Side-chain swaps in a minibinder against barstar

The starting design was a helical minibinder of 75 residues, and the modeling found no reliable way to seat it on its target, barstar, the bacterial inhibitor of barnase. Every structure here, and every gain, loss or tie, was computed rather than measured.

Target sequence: MKNIYVLEGKNIYDLDSFFKEFAKAVNAPNGYFGRNLMQFDDCLFGGYGLEAPCEIIWKNSNLSKEKLNSDMLREYYEEEKEWFEKNLIDEIKELRKNGQNPDKYDLTSLRGIRYSLEIIDKAKNGELSMFEEIVSEIESVTKRARLGWRINLKLE

Starting binder: MSLVDELAEALTELFIYGLEEGIMTEQDIRILIRRLLGKPERSPDPDVARFARIVSRKVRVYLREYRRRVRERGR

Predicted structure:
Amino acid sequence: MKNIYVLEGKNIYDLDSFFKEFAKAVNAPNGYFGRNLMQFDDCLFGGYGLEAPCEIIWKNSNLSKEKLNSDMLREYYEEEKEWFEKNLIDEIKELRKNGQNPDKYDLTSLRGIRYSLEIIDKAKNGELSMFEEIVSEIESVTKRARLGWRINLKLE
Amino acid sequence: MSLVDELAEALTELFIYGLEEGIMTEQDIRILIRRLLGKPERSPDPDVARFARIVSRKVRVYLREYRRRVRERGR
């Protein structure tokens, strides 16, 4: 049996409204289906209302697409980059305080900065929008999840 | 120095190894994090809570990069 969830694109004009609409569609406990893209990705793998296999129908998706633009994506990842930059300083200080060489570790904050810079660059060049990032996120789950945990997205 | 940090790093490396070698899926790792670390993240013991938060953060950041590679291979 396949679950069907419907998103009303008329109600989606920024990232917060997207999470709220998604949480409503899947009847998420306490109305939570992530507060950022990393948490949203986690929710797509279950435990927060969504059950797969499922189909997600994004009605009036062109209206959402117009609002979820490249500038919004750039701003999001610039904030993420800054957060990781602050954490990088703390990571290095803690390793040095413990007599350890930071160069010997694959620092999580550097991974976060690198990813953020890649997306910022694409967004600045108009090569990626927030809408496209969200769509790609949802569509990637089937390839990354266990057999049978399939999520199909239909843009209408 | 922190033993908590070293243990968190070691557990993270085991999850990464399991994923990269095809032994575990992303969903396996997420289930383990929720079942094994979800309650410890809320532990009144600060060392236990910190350990769980460190592992969860490191794994989730890594999975974001892993997701990117998977999406690129699927194009």

Each variant was compared with the baseline, meaning the best design up to that point.

1. The modeled complex suggested that swapping Ser2 to Lys and Asp5 to Arg tightened binding. The binder now had a definite pose. Arg5, in its first helix, formed a salt bridge with the target's Glu91 and lay against Leu95 and Tyr105, while the backbone of Lys2 hydrogen-bonded to the target's Gln100. Reversing the charge opposite a glutamate plausibly helped, though neither swap was tested alone. This became the baseline.

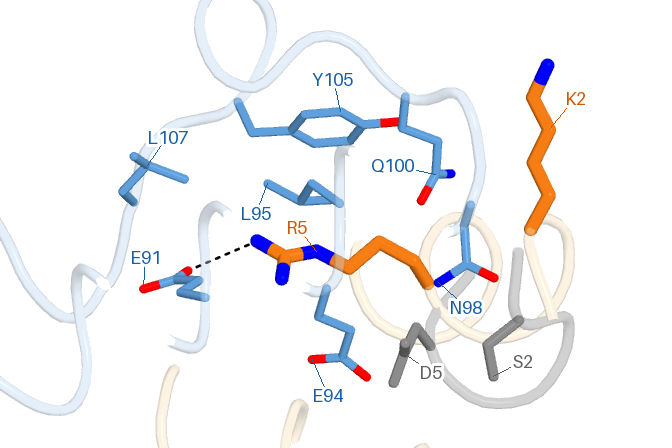
Asp5 to Arg and Ser2 to Lys near the target's Glu91, Gln100 and Tyr105, with old side chains gray, new ones orange and target residues blue. Here and below, any dashes link polar atoms that lie close in one sampled model; the description keeps to bonds found in a majority of the models.

2. Next came Arg75 to Phe, which appeared in the model to leave binding unaffected. Either side chain at the binder's tip only grazed the target's Lys143, so there was probably little to gain or lose. The baseline stayed.

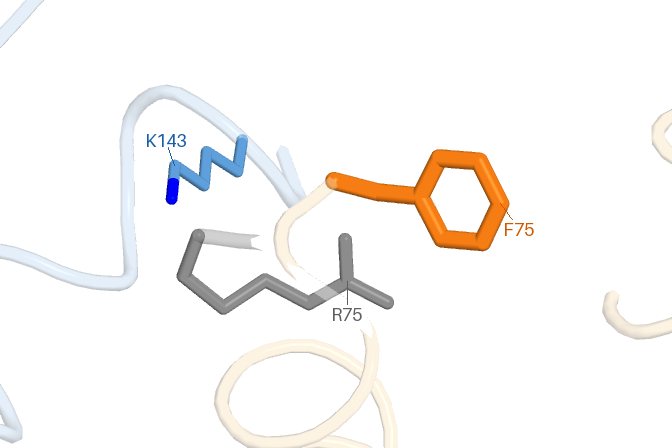
Arg75 to Phe beside the target's Lys143, with the old binder overlaid on the new pose.

3. For Glu26 to Arg with Lys58 to Phe, the predicted verdict was strongly unfavorable. No dependable pose remained. Glu26, in the second helix, had paired with the target's Arg144, and Lys58, in the third, had hydrogen-bonded to the backbone of the target's Asp106. An arginine could repel Arg144, and a phenylalanine side chain cannot donate that bond, so either swap might have been responsible. Both were dropped.

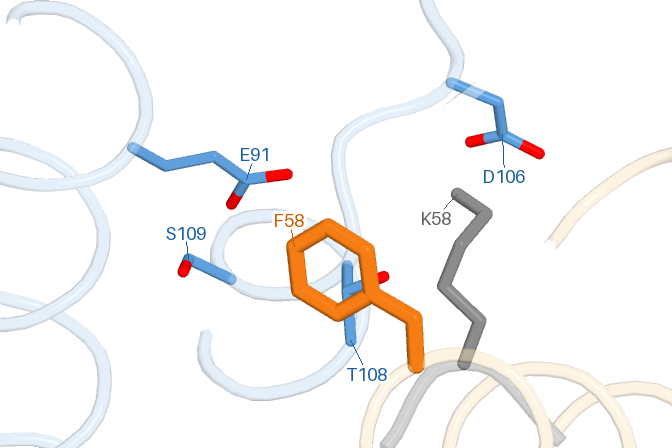
Lys58 to Phe near the target's Asp106 and Thr108, overlaid on the earlier design's pose.

4. The model suggested that Arg68 to Phe did not change binding. This third-helix arginine had rested on the target's Tyr115 and paired with Glu118, close to the like charge of Lys122. The ring instead touched Tyr115 and Ile119, apparently an even trade of electrostatics for nonpolar contact. It was not kept.

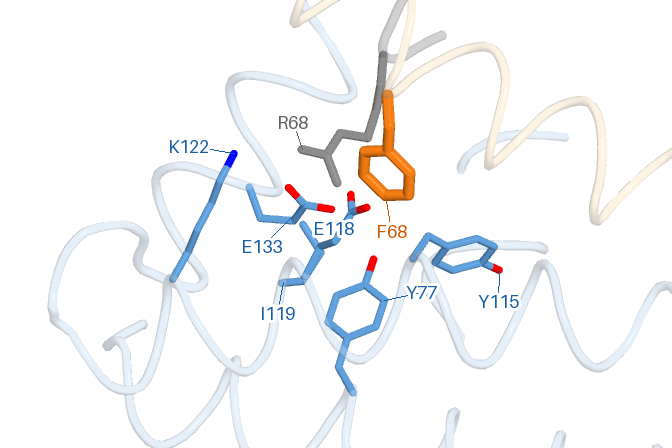
Arg68 to Phe among the target's Tyr115, Glu118, Ile119 and Lys122.

5. Arg71 to Glu was modeled next, and it appeared to enhance binding. Late in the third helix, the glutamate kept the hydrogen bond to the target's Ser136 and shifted its packing from that serine to Ser140. The binder's Arg67 lost a hydrogen bond to the target's Tyr115. These small changes did not readily explain the gain, but Glu71 joined the baseline.

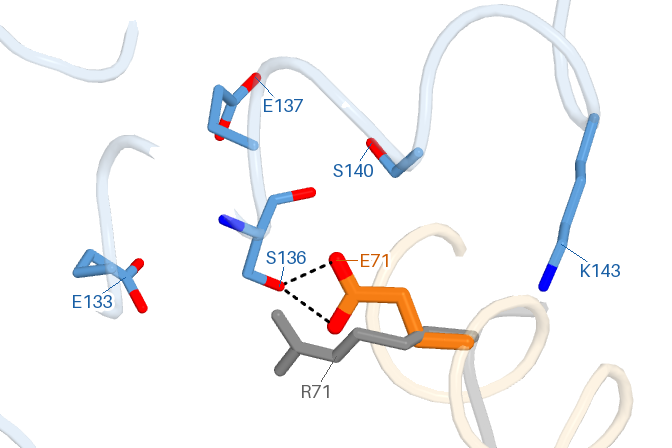
Arg71 to Glu beside the target's Ser136 and Ser140.

6. Looking at Lys2 to Asp with Leu37 to Lys, the computed verdict was favorable. Asp2 gave up the backbone hydrogen bond to the target's Gln100 but nestled against both Asn98 and Gln100. Binder position 37 made no lasting target contact before or after. Elsewhere, the binder's Arg34 gained a hydrogen bond to the backbone of the target's Asp42, and Lys58 gained one to the target's Thr108. The benefit may have been indirect, and both swaps were carried forward.

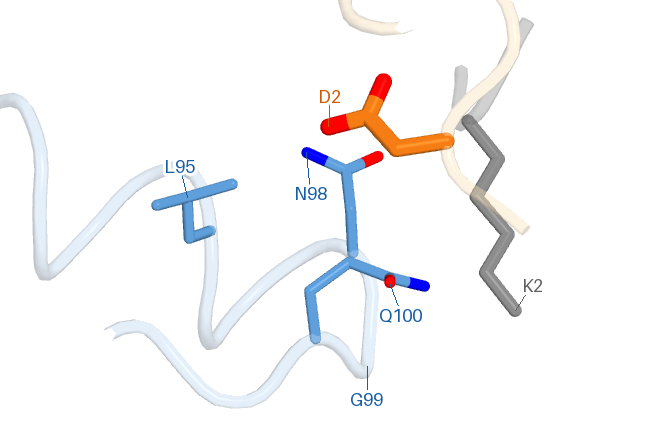
Lys2 to Asp near the target's Asn98 and Gln100.

7. The modeled complex indicated that Arg68 to Glu with Glu71 to Arg left binding about the same. Glu68 traded the salt bridge with the target's Glu118 for a hydrogen bond to Tyr115 and sat near the like charge of Glu133. Arg71 formed a salt bridge with that same Glu133 and still bonded to Ser136. Gains and losses may have canceled, and the baseline stood.

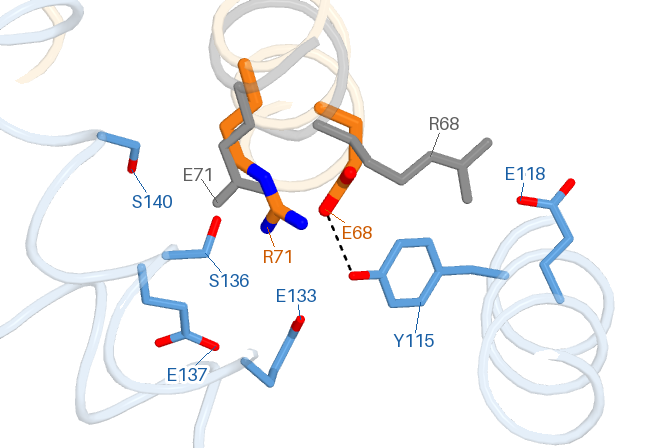
Arg68 to Glu and Glu71 to Arg facing the target's Tyr115, Glu118, Glu133 and Ser136.

8. Modeling Arg57 to Phe with Glu65 to Trp pointed to impaired binding. In the third helix, Phe57 extended the arginine's contact with the target's Trp83 to Phe84 and Thr108. Trp65 merely leaned on the target's Arg111, where the glutamate had made a salt bridge. The added nonpolar contact seemingly did not repay the lost charge pair, although the swaps were not separated. Neither was kept.

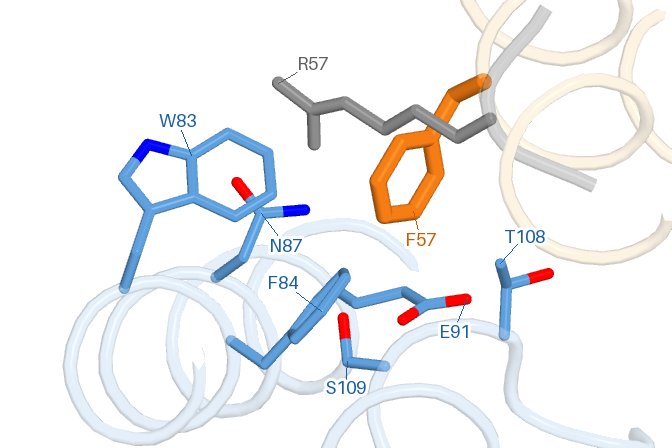
Arg57 to Phe near the target's Trp83, Phe84 and Thr108.

9. With Arg34 to Gln and Glu71 to Leu, the predicted verdict was unfavorable. From the second helix, Arg34 had paired with the target's Asp42, hydrogen-bonded to the backbones of Asp42 and Gly46, and touched Tyr48. The shorter, neutral glutamine held on to none of this. Leu71 still touched the target's Ser136 and Ser140 but could not hydrogen-bond. Either loss could have mattered, and the baseline remained.

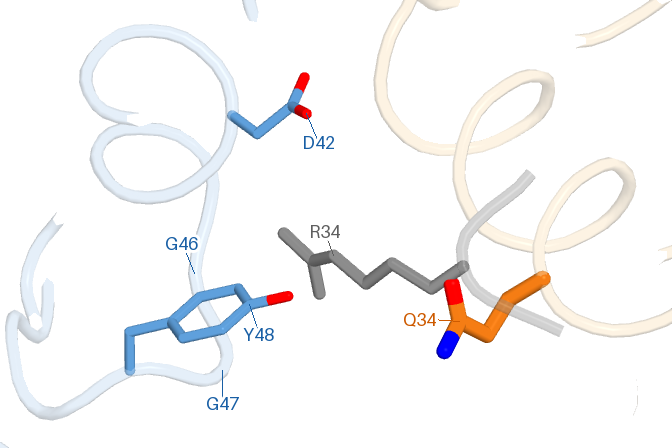
Arg34 to Gln opposite the target's Asp42, Gly46 and Tyr48.

10. The model suggested that Arg60 to Tyr tightened binding. The arginine, midway along the third helix, had only brushed the target's Met38, whereas the tyrosine settled against Met38 and Asp42. A broad, rigid ring probably covered this patch better than a flexible chain did. The variant became the baseline.

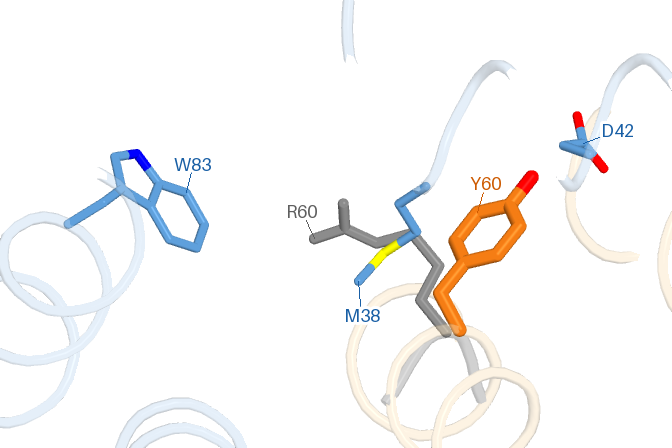
Arg60 to Tyr beside the target's Met38, Asp42 and Trp83.

11. Glu6 to Ser with Leu63 to Ala appeared in the model to impair binding severely. The short serine lost the first helix's hydrogen bond to the target's Tyr105, and the alanine lost a faint contact with the target's Arg144. The binder's Arg67 also parted from the target's Glu137. Leu63 may have supported the binder's own fold, since its target contact hardly explained so large a drop. Both swaps were discarded.

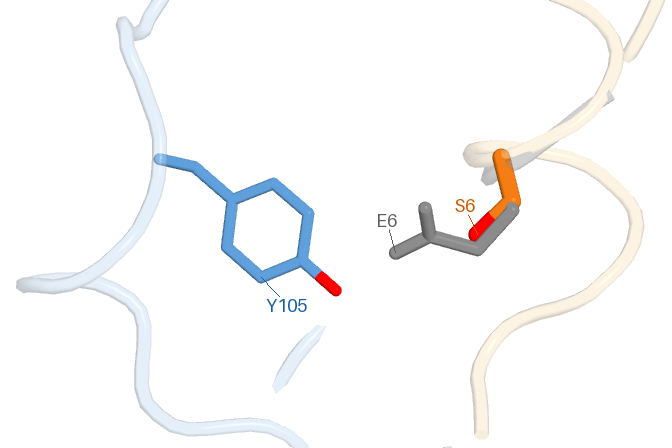
Glu6 to Ser near the target's Tyr105.

12. Looking at Asp2 to Glu with Arg67 to His, the computed verdict was strongly unfavorable. Glu2 kept the same neighbors as the aspartate. His67, in the third helix, still touched the target's Glu137, Ser140 and Arg144, but lost the salt bridges to Glu133 and Glu137 and a hydrogen bond to Tyr115. That made the short, mostly neutral histidine the likelier cause. The baseline was unchanged.

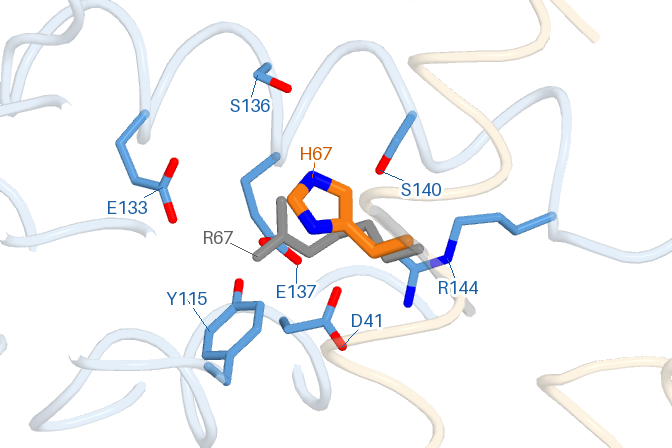
Arg67 to His among the target's Tyr115, Glu133, Glu137 and Arg144.

13. The modeling suggested that Arg30 to Gln with Arg64 to Phe loosened binding greatly. The binder no longer found a convincing position. Arg30, in the second helix, had paired with the target's Asp41 and Asp42, while Arg64, in the third, had paired with Glu80 and lain against Met38 and Tyr115. Stripping positive charge from both helices probably removed important anchors, and the variant was set aside.

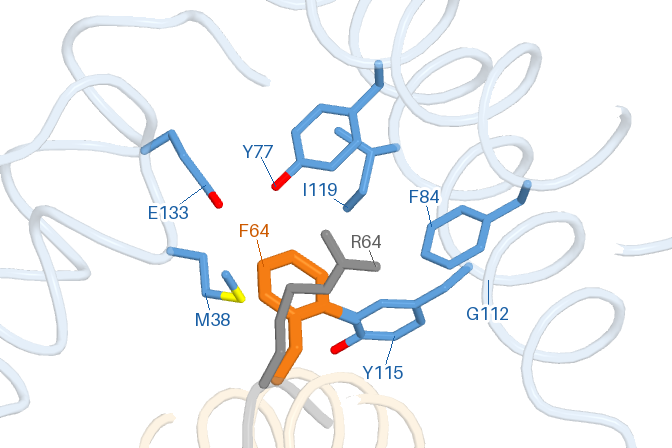
Arg64 to Phe near the target's Met38, Tyr77 and Tyr115.

14. Glu26 to Asp, when modeled, appeared to leave binding unaffected. The shorter acid kept the salt bridge to the target's Arg144 and added a backbone hydrogen bond with it, while losing contact with Phe45. Charge seemed to matter more than length here. The baseline kept Glu26.

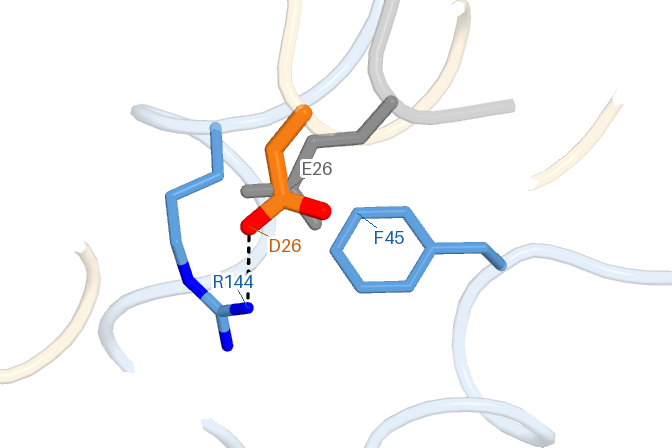
Glu26 to Asp beside the target's Phe45 and Arg144.

15. For Asp2 to Asn, the predicted verdict was neutral. The asparagine stayed against the target's Asn98 and Gln100 and made a backbone hydrogen bond to the latter. A negative charge thus seemed dispensable at this end of the binder, and the baseline stayed.

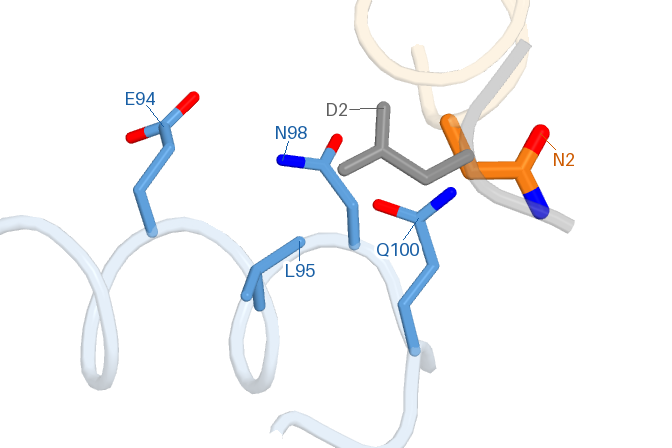
Asp2 to Asn near the target's Asn98 and Gln100.

16. The modeled complex suggested that Glu65 to Phe loosened binding sharply. The ring touched the target's Arg111 and Tyr115, but the salt bridge to Arg111 was gone. Nearby, the binder's Arg57, Val61 and Arg64 lost contacts with the target's Trp83, Arg111 and Glu80, respectively. Tested alone, this swap reinforced the inference from variant 8 that an acid suited position 65 better than an aromatic did. It was dropped.

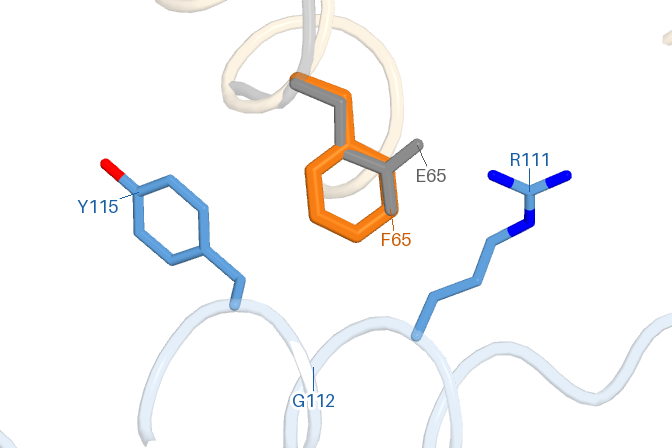
Glu65 to Phe beside the target's Arg111 and Tyr115.

17. Next, Glu26 to Asp with Tyr60 to Arg was modeled, and it appeared to impair binding greatly. Asp26 engaged the target's Arg144 as in variant 14. Arg60 touched the target's Met38 and even formed a salt bridge with Asp42, while the binder's Arg30 lost its packing on that aspartate. Because Asp26 alone had been neutral, losing the tyrosine was the likely cause, despite the new charge pair. Neither swap was kept.

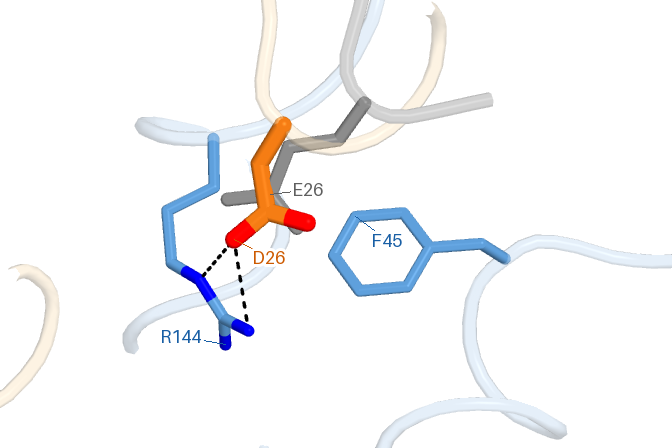
Glu26 to Asp with the target's Phe45 and Arg144.

18. Looking at Asp2 to Ser with Arg30 to Glu, the computed verdict was strongly unfavorable. A well-defined pose was lost. Position 2 had tolerated several side chains, whereas Glu30 would have put a negative charge opposite the target's Asp41 and Asp42. Repulsion there was the more plausible explanation, though it was not isolated. The baseline held.

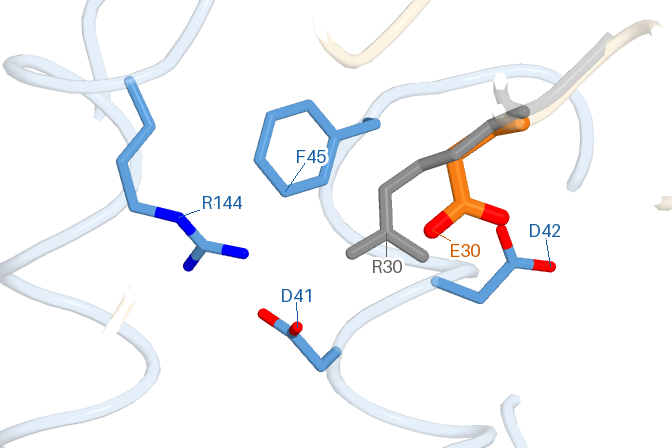
Arg30 to Glu facing the target's Asp41, Asp42, Phe45 and Arg144, overlaid on the earlier design's pose.

19. The model suggested that Arg57 to Gln did not change binding. The glutamine preserved a hydrogen bond to the target's Asn87 and exchanged contact with Trp83 for contact with Thr108. A neutral polar side chain apparently sufficed, but the baseline kept its arginine.

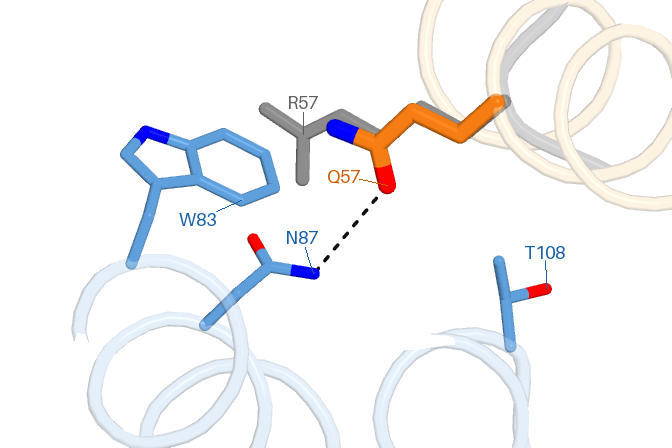
Arg57 to Gln near the target's Trp83, Asn87 and Thr108.

The best design overall was variant 10, which carried Ser2 to Asp, Asp5 to Arg, Leu37 to Lys, Arg60 to Tyr and Arg71 to Glu. It had a confidently modeled interface and was predicted to bind far better than the start.

Final binder: MDLVRELAEALTELFIYGLEEGIMTEQDIRILIRRLKGKPERSPDPDVARFARIVSRKVYVYLREYRRRVEERGR

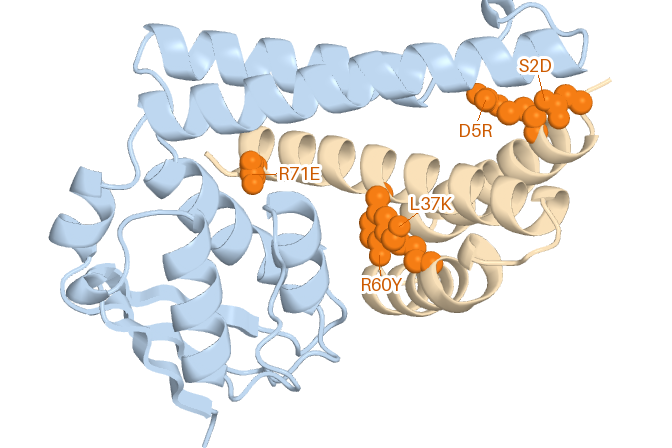
The whole final complex, with the target pale blue, the binder pale orange and the side chains that differ from the start as orange spheres.

Against barstar, the predictions favored charges matched to their local partners. Binder arginines at 5, 30, 34, 64 and 67 met the target's acids: Glu91 for the first, Asp41 and Asp42 for the second-helix pair, Glu80 for Arg64, and Glu133 and Glu137 for Arg67. Support for these came from paired swaps. The binder also did well with acids at 26 and 65, opposite the target's Arg144 and Arg111.

Beyond charge pairing, the models favored tyrosine at binder position 60, over the target's Met38 and Asp42, and glutamate at 71, by the target's serines. Glu6 and Lys58 supplied hydrogen bonds that seemed worth keeping, while binder positions 2, 57, 68 and 75 each tolerated a change. The predictions argued against reversing the charge at 26 or 30, shortening or neutralizing the anchoring arginines, and replacing the acid at 65 with an aromatic ring.